Side-chain substitutions in a minibinder against CutA

The target was the divalent-cation tolerance protein CutA from a Spirochaetales bacterium: MEEDYGLAIISSPAEAAETLARALVENHAAACVQIIRDASTLYYWKGQVHFDTECILMVKTLESRLEKIKLLLKELHPYEVPELIFLRITGGSERYLEWLRNTVHHGDDAVPTL

The starting design was a 72-residue minibinder: DDARRYTVRVRDGTVDVRLTEEQEERLEDDEHALVVIRQRAPDGEPIVVIVYEEPNGSLRFNPYPARRRARR

This is the structural model for those sequences.
Amino acid sequence: MEEDYGLAIISSPAEAAETLARALVENHAAACVQIIRDASTLYYWKGQVHFDTECILMVKTLESRLEKIKLLLKELHPYEVPELIFLRITGGSERYLEWLRNTVHHGDDAVPTL
Amino acid sequence: DDARRYTVRVRDGTVDVRLTEEQEERLEDDEHALVVIRQRAPDGEPIVVIVYEEPNGSLRFNPYPARRRARR
């Protein structure tokens, strides 16, 4: 009964990115979060086009953790409607994906499976 | 009244976090549950403490700065 692997993509203002990433990892909502800084974002908000510089969080996780991710964003994210999209990972290196699953389930120091 | 008090280390000292019996039961009953406690750090700044139960049954307390509202 394996859970689907996933990549969640979250936009964040620069000042919140590290806090969000830390919370996601420390509370076992993600195995890994990569912070991509200095993303230029063009978007509609309240009827106007805006241009911001922000961060993108690339969140390696499991589909079963999506509700936990939503809760953490609700409590910690400064945007009222933060971008959160989820992409299923349909493949990858077997050892890496096994590490991902074990890390989310067991926290740091998960023992590699042989 | 059945609240249990826990001393939690934060950046500049400690805070006391109280969990009700219902919150502890929620953590015990659901391995994915998080309890969210809003309070103030010793310096008066608002914080959020996220609480979950580890597989060994012990509670983990993770404090974070409370969000600052953005314009969007």
């Amino acid at each position: 009964m394996e859970e689907d692997y996933g990549l969640a993509i979250i936009s964040s203002p620069a000042e919140a990115a590290e806090t969000l990433a830390r919370a996601l990892v420390e509370n076992h909502a993600a195995a890994c979060v990569q912070i991509i800084r200095d993303a230029s974002t063009l978007y509609y908000w309240k009827g106007q086009v805006h241009f911001d510089t922000e961060c993108i969080l690339m969140v390696k996780t499991l589909e079963s953790r999506l509700e936990k991710i939503k809760l953490l964003l609700k409590e910690l994210h400064p945007y009222e409607v933060p971008e959160l999209i989820f992409l299923r990972i349909t493949g990858g290196s077997e050892r890496y994906l096994e590490w991902l699953r074990n890390t989310v389930h067991h926290g740091d120091d998960a023992v590699p499976t042989l | 009244d059945d609240a249990r008090r826990y001393t939690v280390r934060v950046r500049d000292g400690t805070v006391d976090v109280r969990l009700t019996e219902e919150q502890e039961e929620r953590l015990e009953d659901d391995e994915h549950a998080l309890v969210v406690i809003r309070q103030r750090a010793p310096d008066g700044e608002p914080i959020v403490v996220i609480v979950y139960e580890e597989p060994n049954g012990s509670l983990r307390f993770n404090p974070y700065p409370a969000r600052r509202r953005a314009r969007r």

The site on the target centered on two helical stretches, E15 to N27 and S64 to L76, and the loops that follow them, which carry H28 and H77 to V81. Strand residues D52 and E54 also contributed. Every structure and outcome here came from computation, not from an assay. Each mutant was compared with its parent, the best design up to that point.

1. The Y64D, R71H mutant was predicted to bind far more weakly than the starting design. Binder Y64, on strand 5, had rested against target T19, A23 and L76 and hydrogen-bonded to E26 and N27, while loop residue R71 had no stable contact. The mutant could not be placed reliably. Aspartate would remove the ring and bring negative charge near target E26, but the histidine may also have mattered.

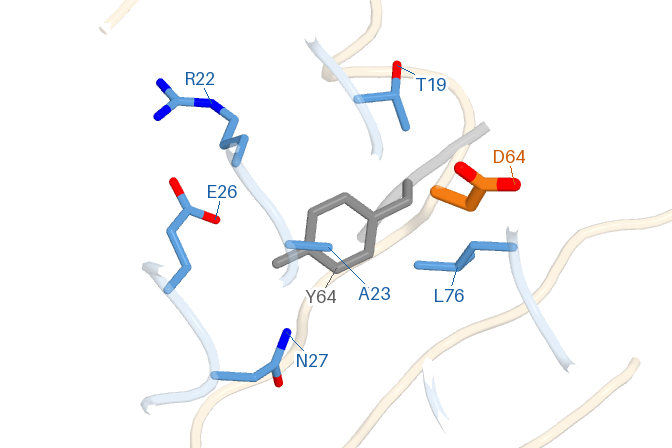
Y64D near target T19, A23, E26, N27 and L76, with the old side chain gray, the new one orange and target residues blue. Only one of the repeated predictions is pictured each time, with dashes for its possible hydrogen bonds; the discussion ignores those that don't recur across predictions.

2. N62H, R67W and R72V together gave a poorer predicted binder. On strand 5, histidine traded a hydrogen bond to target N27 for contact with E26. In the binder's tail, valine gave up R72's salt bridge to target E54 and its bonds to Y79 and E80. These losses presumably outweighed the tryptophan's new packing against target A16, T19 and P78.

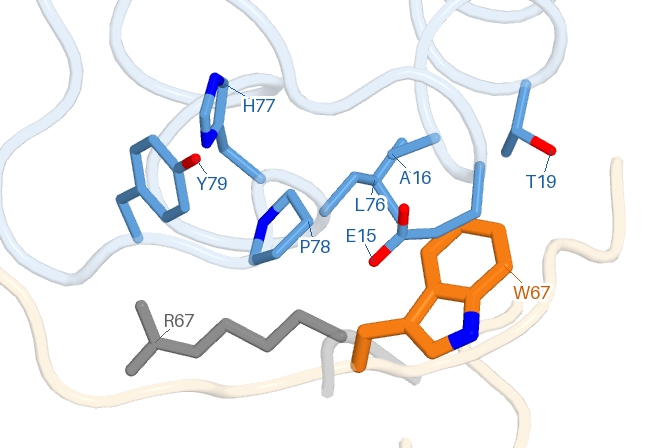
R67W beside target A16, T19 and P78.

3. With Y52L and R69K, the design was predicted to bind more tightly, and it became the parent. Leucine on strand 4 exchanged the tyrosine's hydrogen bonds for packing against target N27 and H28, and binder E54 gained a hydrogen bond to H28. Binder R69 had only grazed target P78; lysine lay against it and bonded to the backbone of K74 and H77. An amine suits the carbonyls exposed at a helix end, though either substitution could explain the gain.

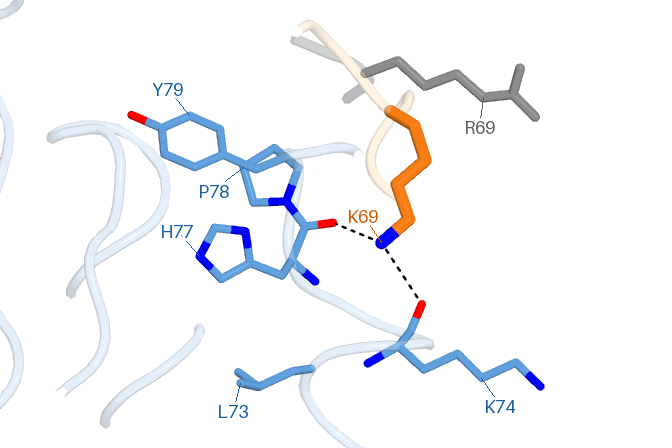
R69K near target K74, H77 and P78.

4. The combination of R60H, A70P and R71Q was computed to be unfavorable. Both arginines had made only glancing contacts, but binder A70 had paired its backbone with target P78 and E80. None of the replacements held a stable contact, and binder K69 and N62 lost their bonds to the target backbone. Proline, which lacks an amide hydrogen, may have disrupted the tail's pairing.

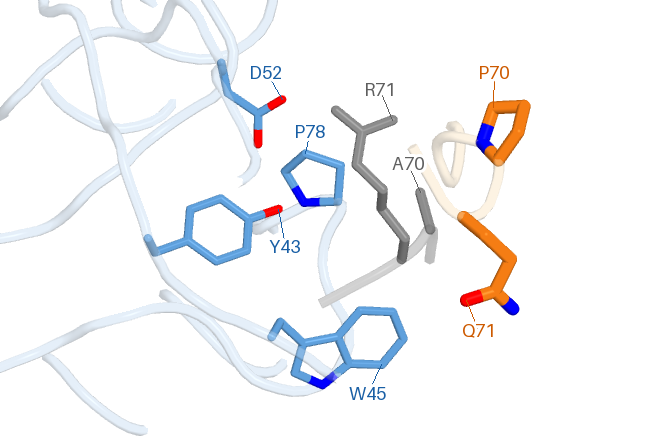
R71Q and A70P with target Y43, W45, D52 and P78.

5. The R38Y, R71Y mutant was a much poorer predicted binder, with no dependable docking position. Binder R38, on strand 3, had formed a salt bridge with target E75 that a neutral tyrosine could not reproduce. The share due to R71, which had only brushed target W45 and E80, remained unknown.

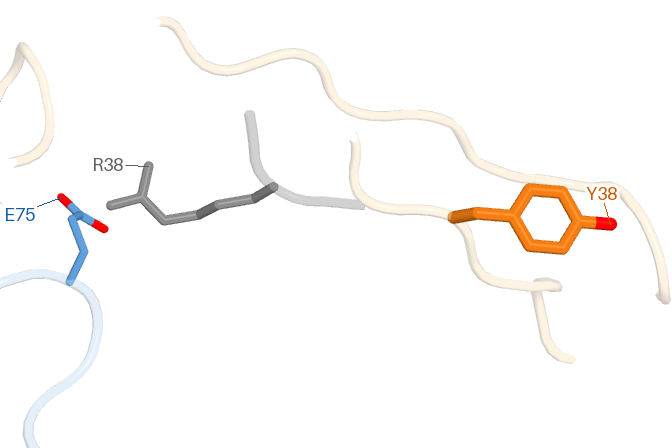
R38Y near target E75, with the mutant laid onto the parent's pose.

6. L52F with R67V left predicted binding essentially unchanged, and the parent was kept. Phenylalanine covered target N27 and H28 as leucine had. Valine replaced a hydrogen bond to the backbone of target E15 with packing against L76. Several contacts elsewhere disappeared, including the hydrogen bond from binder E54 to target H28, at no evident net cost.

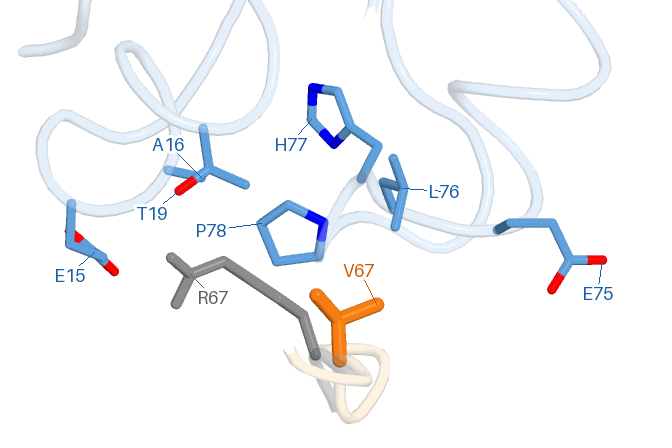
R67V among target E15, T19, L76 and P78.

7. R60K and R71H were together computed to be strongly unfavorable, and no reliable complex emerged. Binder R60 had only skimmed target E26 and H28, and R71 was similarly peripheral, so the contacts did not explain the result. R71H had also been present in mutant 1, which cast suspicion on it.

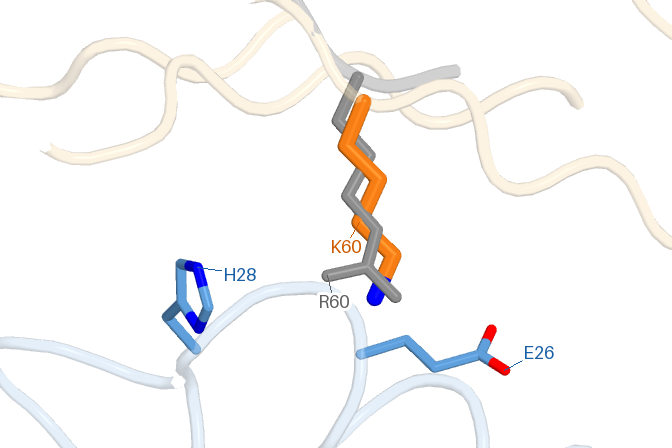
R60K near target E26 and H28, with the mutant superimposed on the parent's pose.

8. The triple mutant N62K, R71H, R72K was predicted to bind far more weakly, and its placement was uncertain. Binder N62 had hydrogen-bonded to target N27 and the E26 backbone, while R72 had paired with target E54 and lain against Y43 and Y79. Lysine offers neither asparagine's compact amide nor arginine's flat guanidinium group, but the recurring R71H confounded both explanations.

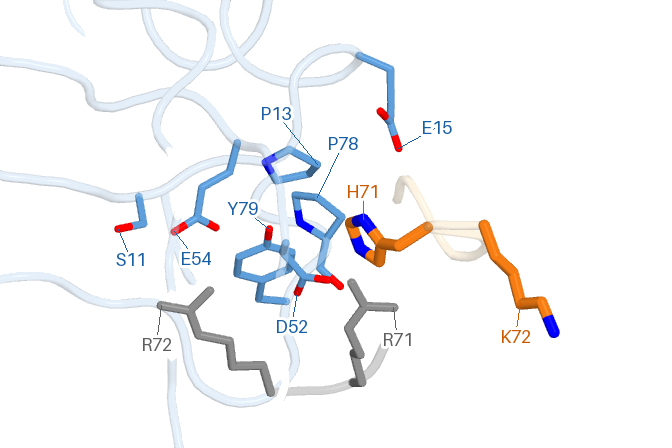
R72K and R71H near target D52, E54 and Y79, with the mutant laid onto the parent's pose.

9. Combining L34I, I50W and Y64K produced a much poorer predicted binder that lacked a credible pose. Binder L34, in a loop, had contacted target N27, K68, L71 and L72, and I50, on strand 4, had met N27 and L72. Tryptophan may have been too bulky there, and lysine removed the ring that had spanned both target helices.

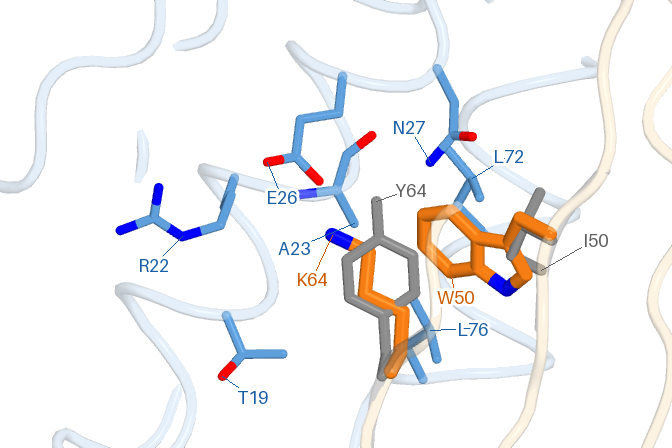
Y64K and I50W near target A23, N27, L72 and L76, with the mutant overlaid on the parent's pose.

10. The E54K, R72L mutant was predicted to bind more weakly. Binder position 54 exchanged its hydrogen bond to target H28 for a salt bridge with D108. Leucine at 72 only grazed target W45 and V81, losing the salt bridge to target E54 and the contacts with Y43 and Y79. The new ion pair apparently did not compensate.

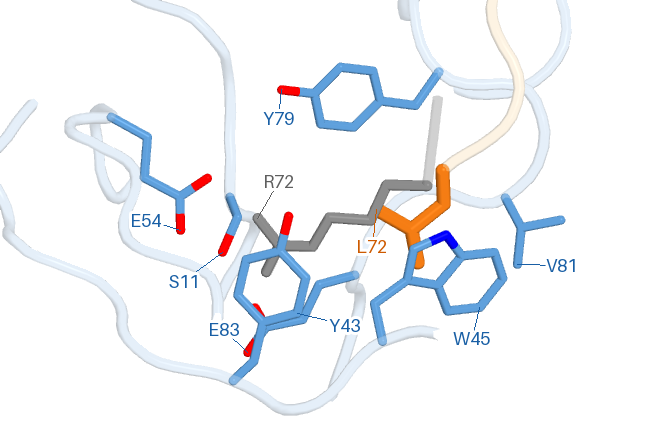
R72L among target Y43, W45, E54, Y79 and V81.

11. H32N, V36F and A70N yielded a better predicted binder, which became the parent. Binder loop residue H32 had simply leaned on target R65; asparagine hydrogen-bonded to R65 and the S64 backbone and touched K68. Neighboring binder E31 gained a salt bridge with R65. Phenylalanine on strand 3 met target L71 and E75, as valine had, while position 70 lost its backbone bonds in this model. The new polar network was a plausible, but not isolated, source of the gain.

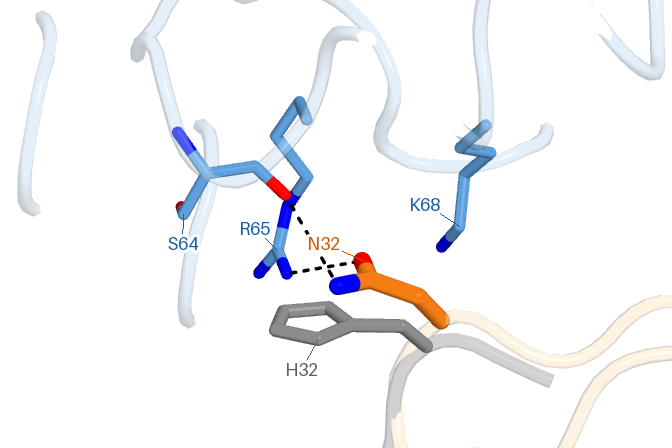
H32N beside target S64, R65 and K68.

12. The set N32Q, P55K, N62D was computed to be unfavorable. The longer glutamine touched target R65 and K68 without hydrogen-bonding, and binder E31 lost its salt bridge. Position 55 remained peripheral. Aspartate at 62 gave up the bonds to target E26 and N27 and sat close to the E26 carboxylate, which probably repelled it.

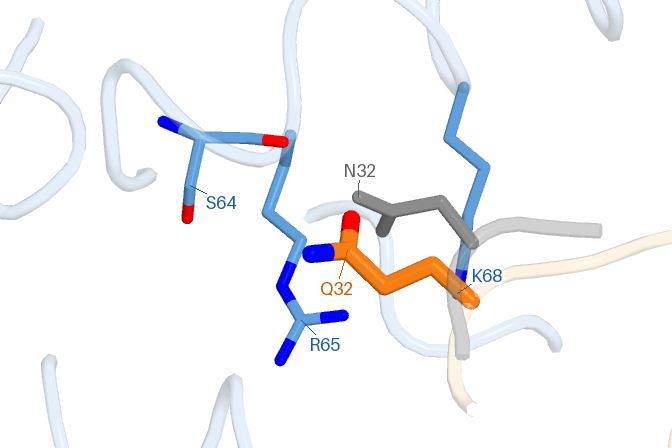
N32Q beside target S64, R65 and K68.

13. The mutant carrying R5Y, I50V and R67F was predicted to bind more tightly and took over as parent. Position 5, on strand 1, made no stable contact before or after. Valine at 50 kept target N27 and L72 but released L76, which binder V48 picked up. Binder R67 had rested on target L76, whereas phenylalanine lay across E15, A16, T19 and P78. This largely nonpolar patch probably suited a ring, although similar packing by tryptophan had not rescued mutant 2.

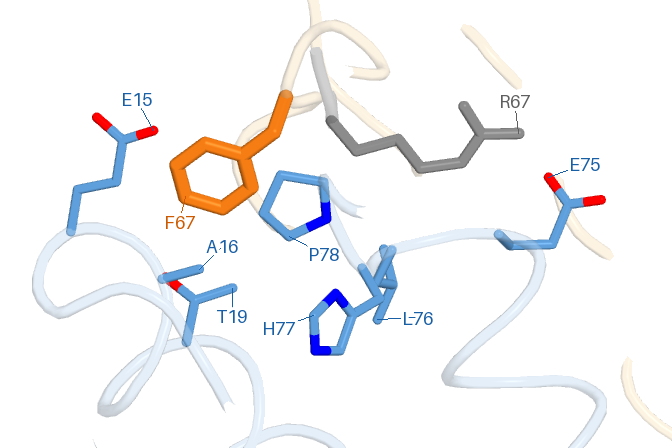
R67F among target E15, A16, T19 and P78.

14. Y64I, K69Y and R72K made a far poorer predicted binder. Isoleucine retained target A23 and L76 but lost T19 and could not hydrogen-bond to E26 or N27. Neither tyrosine at 69 nor lysine at 72 held a stable contact, so the bonds to target K74, H77, D52, E54 and Y79 vanished. Losing several polar anchors at once was the likely cause.

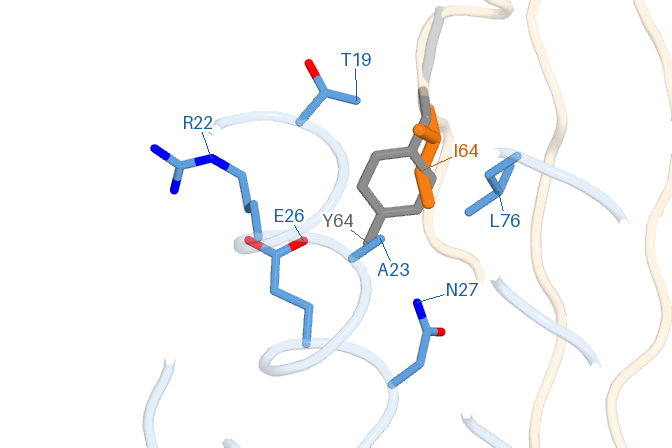
Y64I near target T19, A23, E26, N27 and L76.

15. Y64D, P65Y and K69M were computed to be strongly unfavorable in combination. Aspartate made only a backbone-mediated hydrogen bond with target R22. Tyrosine at 65, replacing a marginal proline, took over much of Y64's role, contacting target A23 and L76 and bonding to E26 and N27. Methionine, however, lost K69's hold on the helix end. Moving the tyrosine may have shifted the binder's tail unproductively.

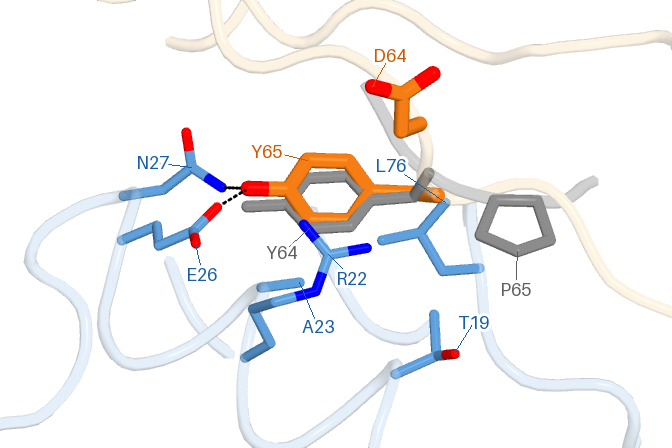
Y64D and P65Y near target R22, A23, E26, N27 and L76.

16. With E31Y, L52N and N70F, the design was predicted to bind much more weakly, and no pose was trustworthy. In the parent, binder E31 had paired with target R65, L52 had covered N27 and H28, and N70 had bonded through its backbone to P78. Loss of the charge, loss of the nonpolar cover or the added bulk could each have contributed.

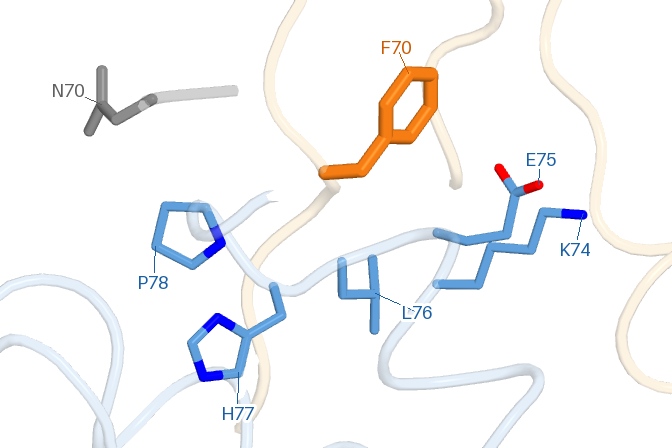
N70F near target K74, H77 and P78, with the mutant laid onto the parent's pose.

17. The N32S, R68K mutant was computed to be about neutral, and the parent was retained. Serine lost the hydrogen bonds to target S64 and R65 and only grazed target K68. Binder position 68 brushed target P78 with either side chain. The asparagine's bonds therefore seemed dispensable, weakening them as an explanation for mutants 11 and 12.

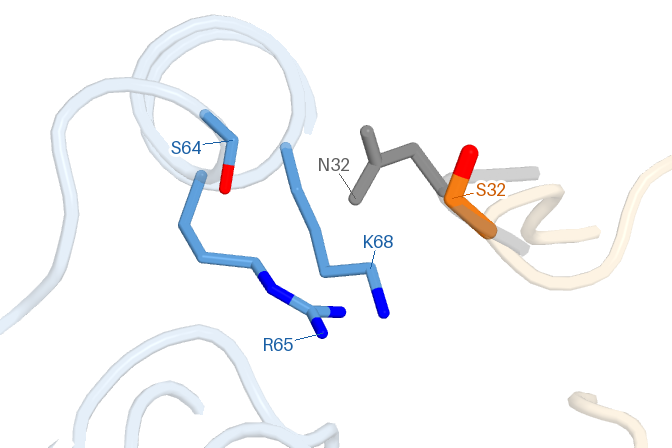
N32S beside target S64, R65 and K68.

The best design was mutant 13, which carried R5Y, H32N, V36F, I50V, Y52L, R67F, R69K and A70N. It had a confidently modelled interface and was a far better predicted binder than the starting design: DDARYYTVRVRDGTVDVRLTEEQEERLEDDENALVFIRQRAPDGEPIVVVVLEEPNGSLRFNPYPAFRKNRR

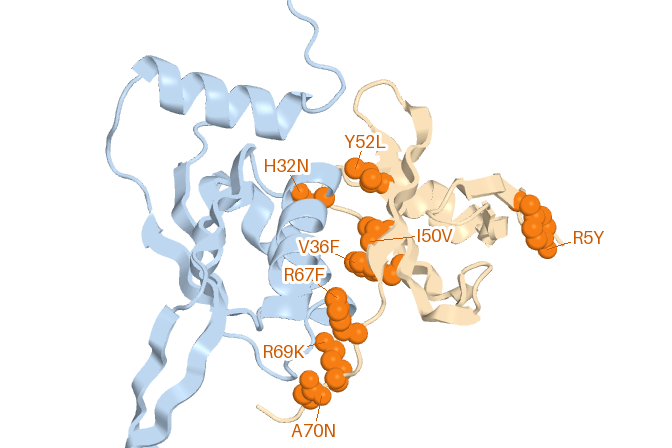
The final complex, with the target pale blue, the binder pale orange and side chains that differ from the start as orange spheres.

The predictions favored a nonpolar binder face with polar anchors around it, although substitutions were always tested in groups. Binder L34, F36, V48 and V50 covered target L71, L72 and L76, while leucine or phenylalanine at 52 covered N27 and H28. Tyrosine at 64 supplied both a ring for target T19, A23 and L76 and a hydroxyl for E26 and N27; every mutant lacking it was a far poorer predicted binder. A neutral amide at 62 and phenylalanine at 67 flanked it.

The favored charges complemented the target: binder E31 opposite R65, R38 opposite E75, K69 at the carbonyls of K74 and H77, and R72 against target D52, E54 and Y79. Positions 32 and 68 tolerated serine and lysine, respectively. The predictions argued against acidic side chains near target E26, tryptophan at 50, proline at 70 and any tested replacement of R72. They also favored keeping binder R71, since every mutant that changed it was predicted to bind more weakly, for reasons its sparse contacts did not reveal.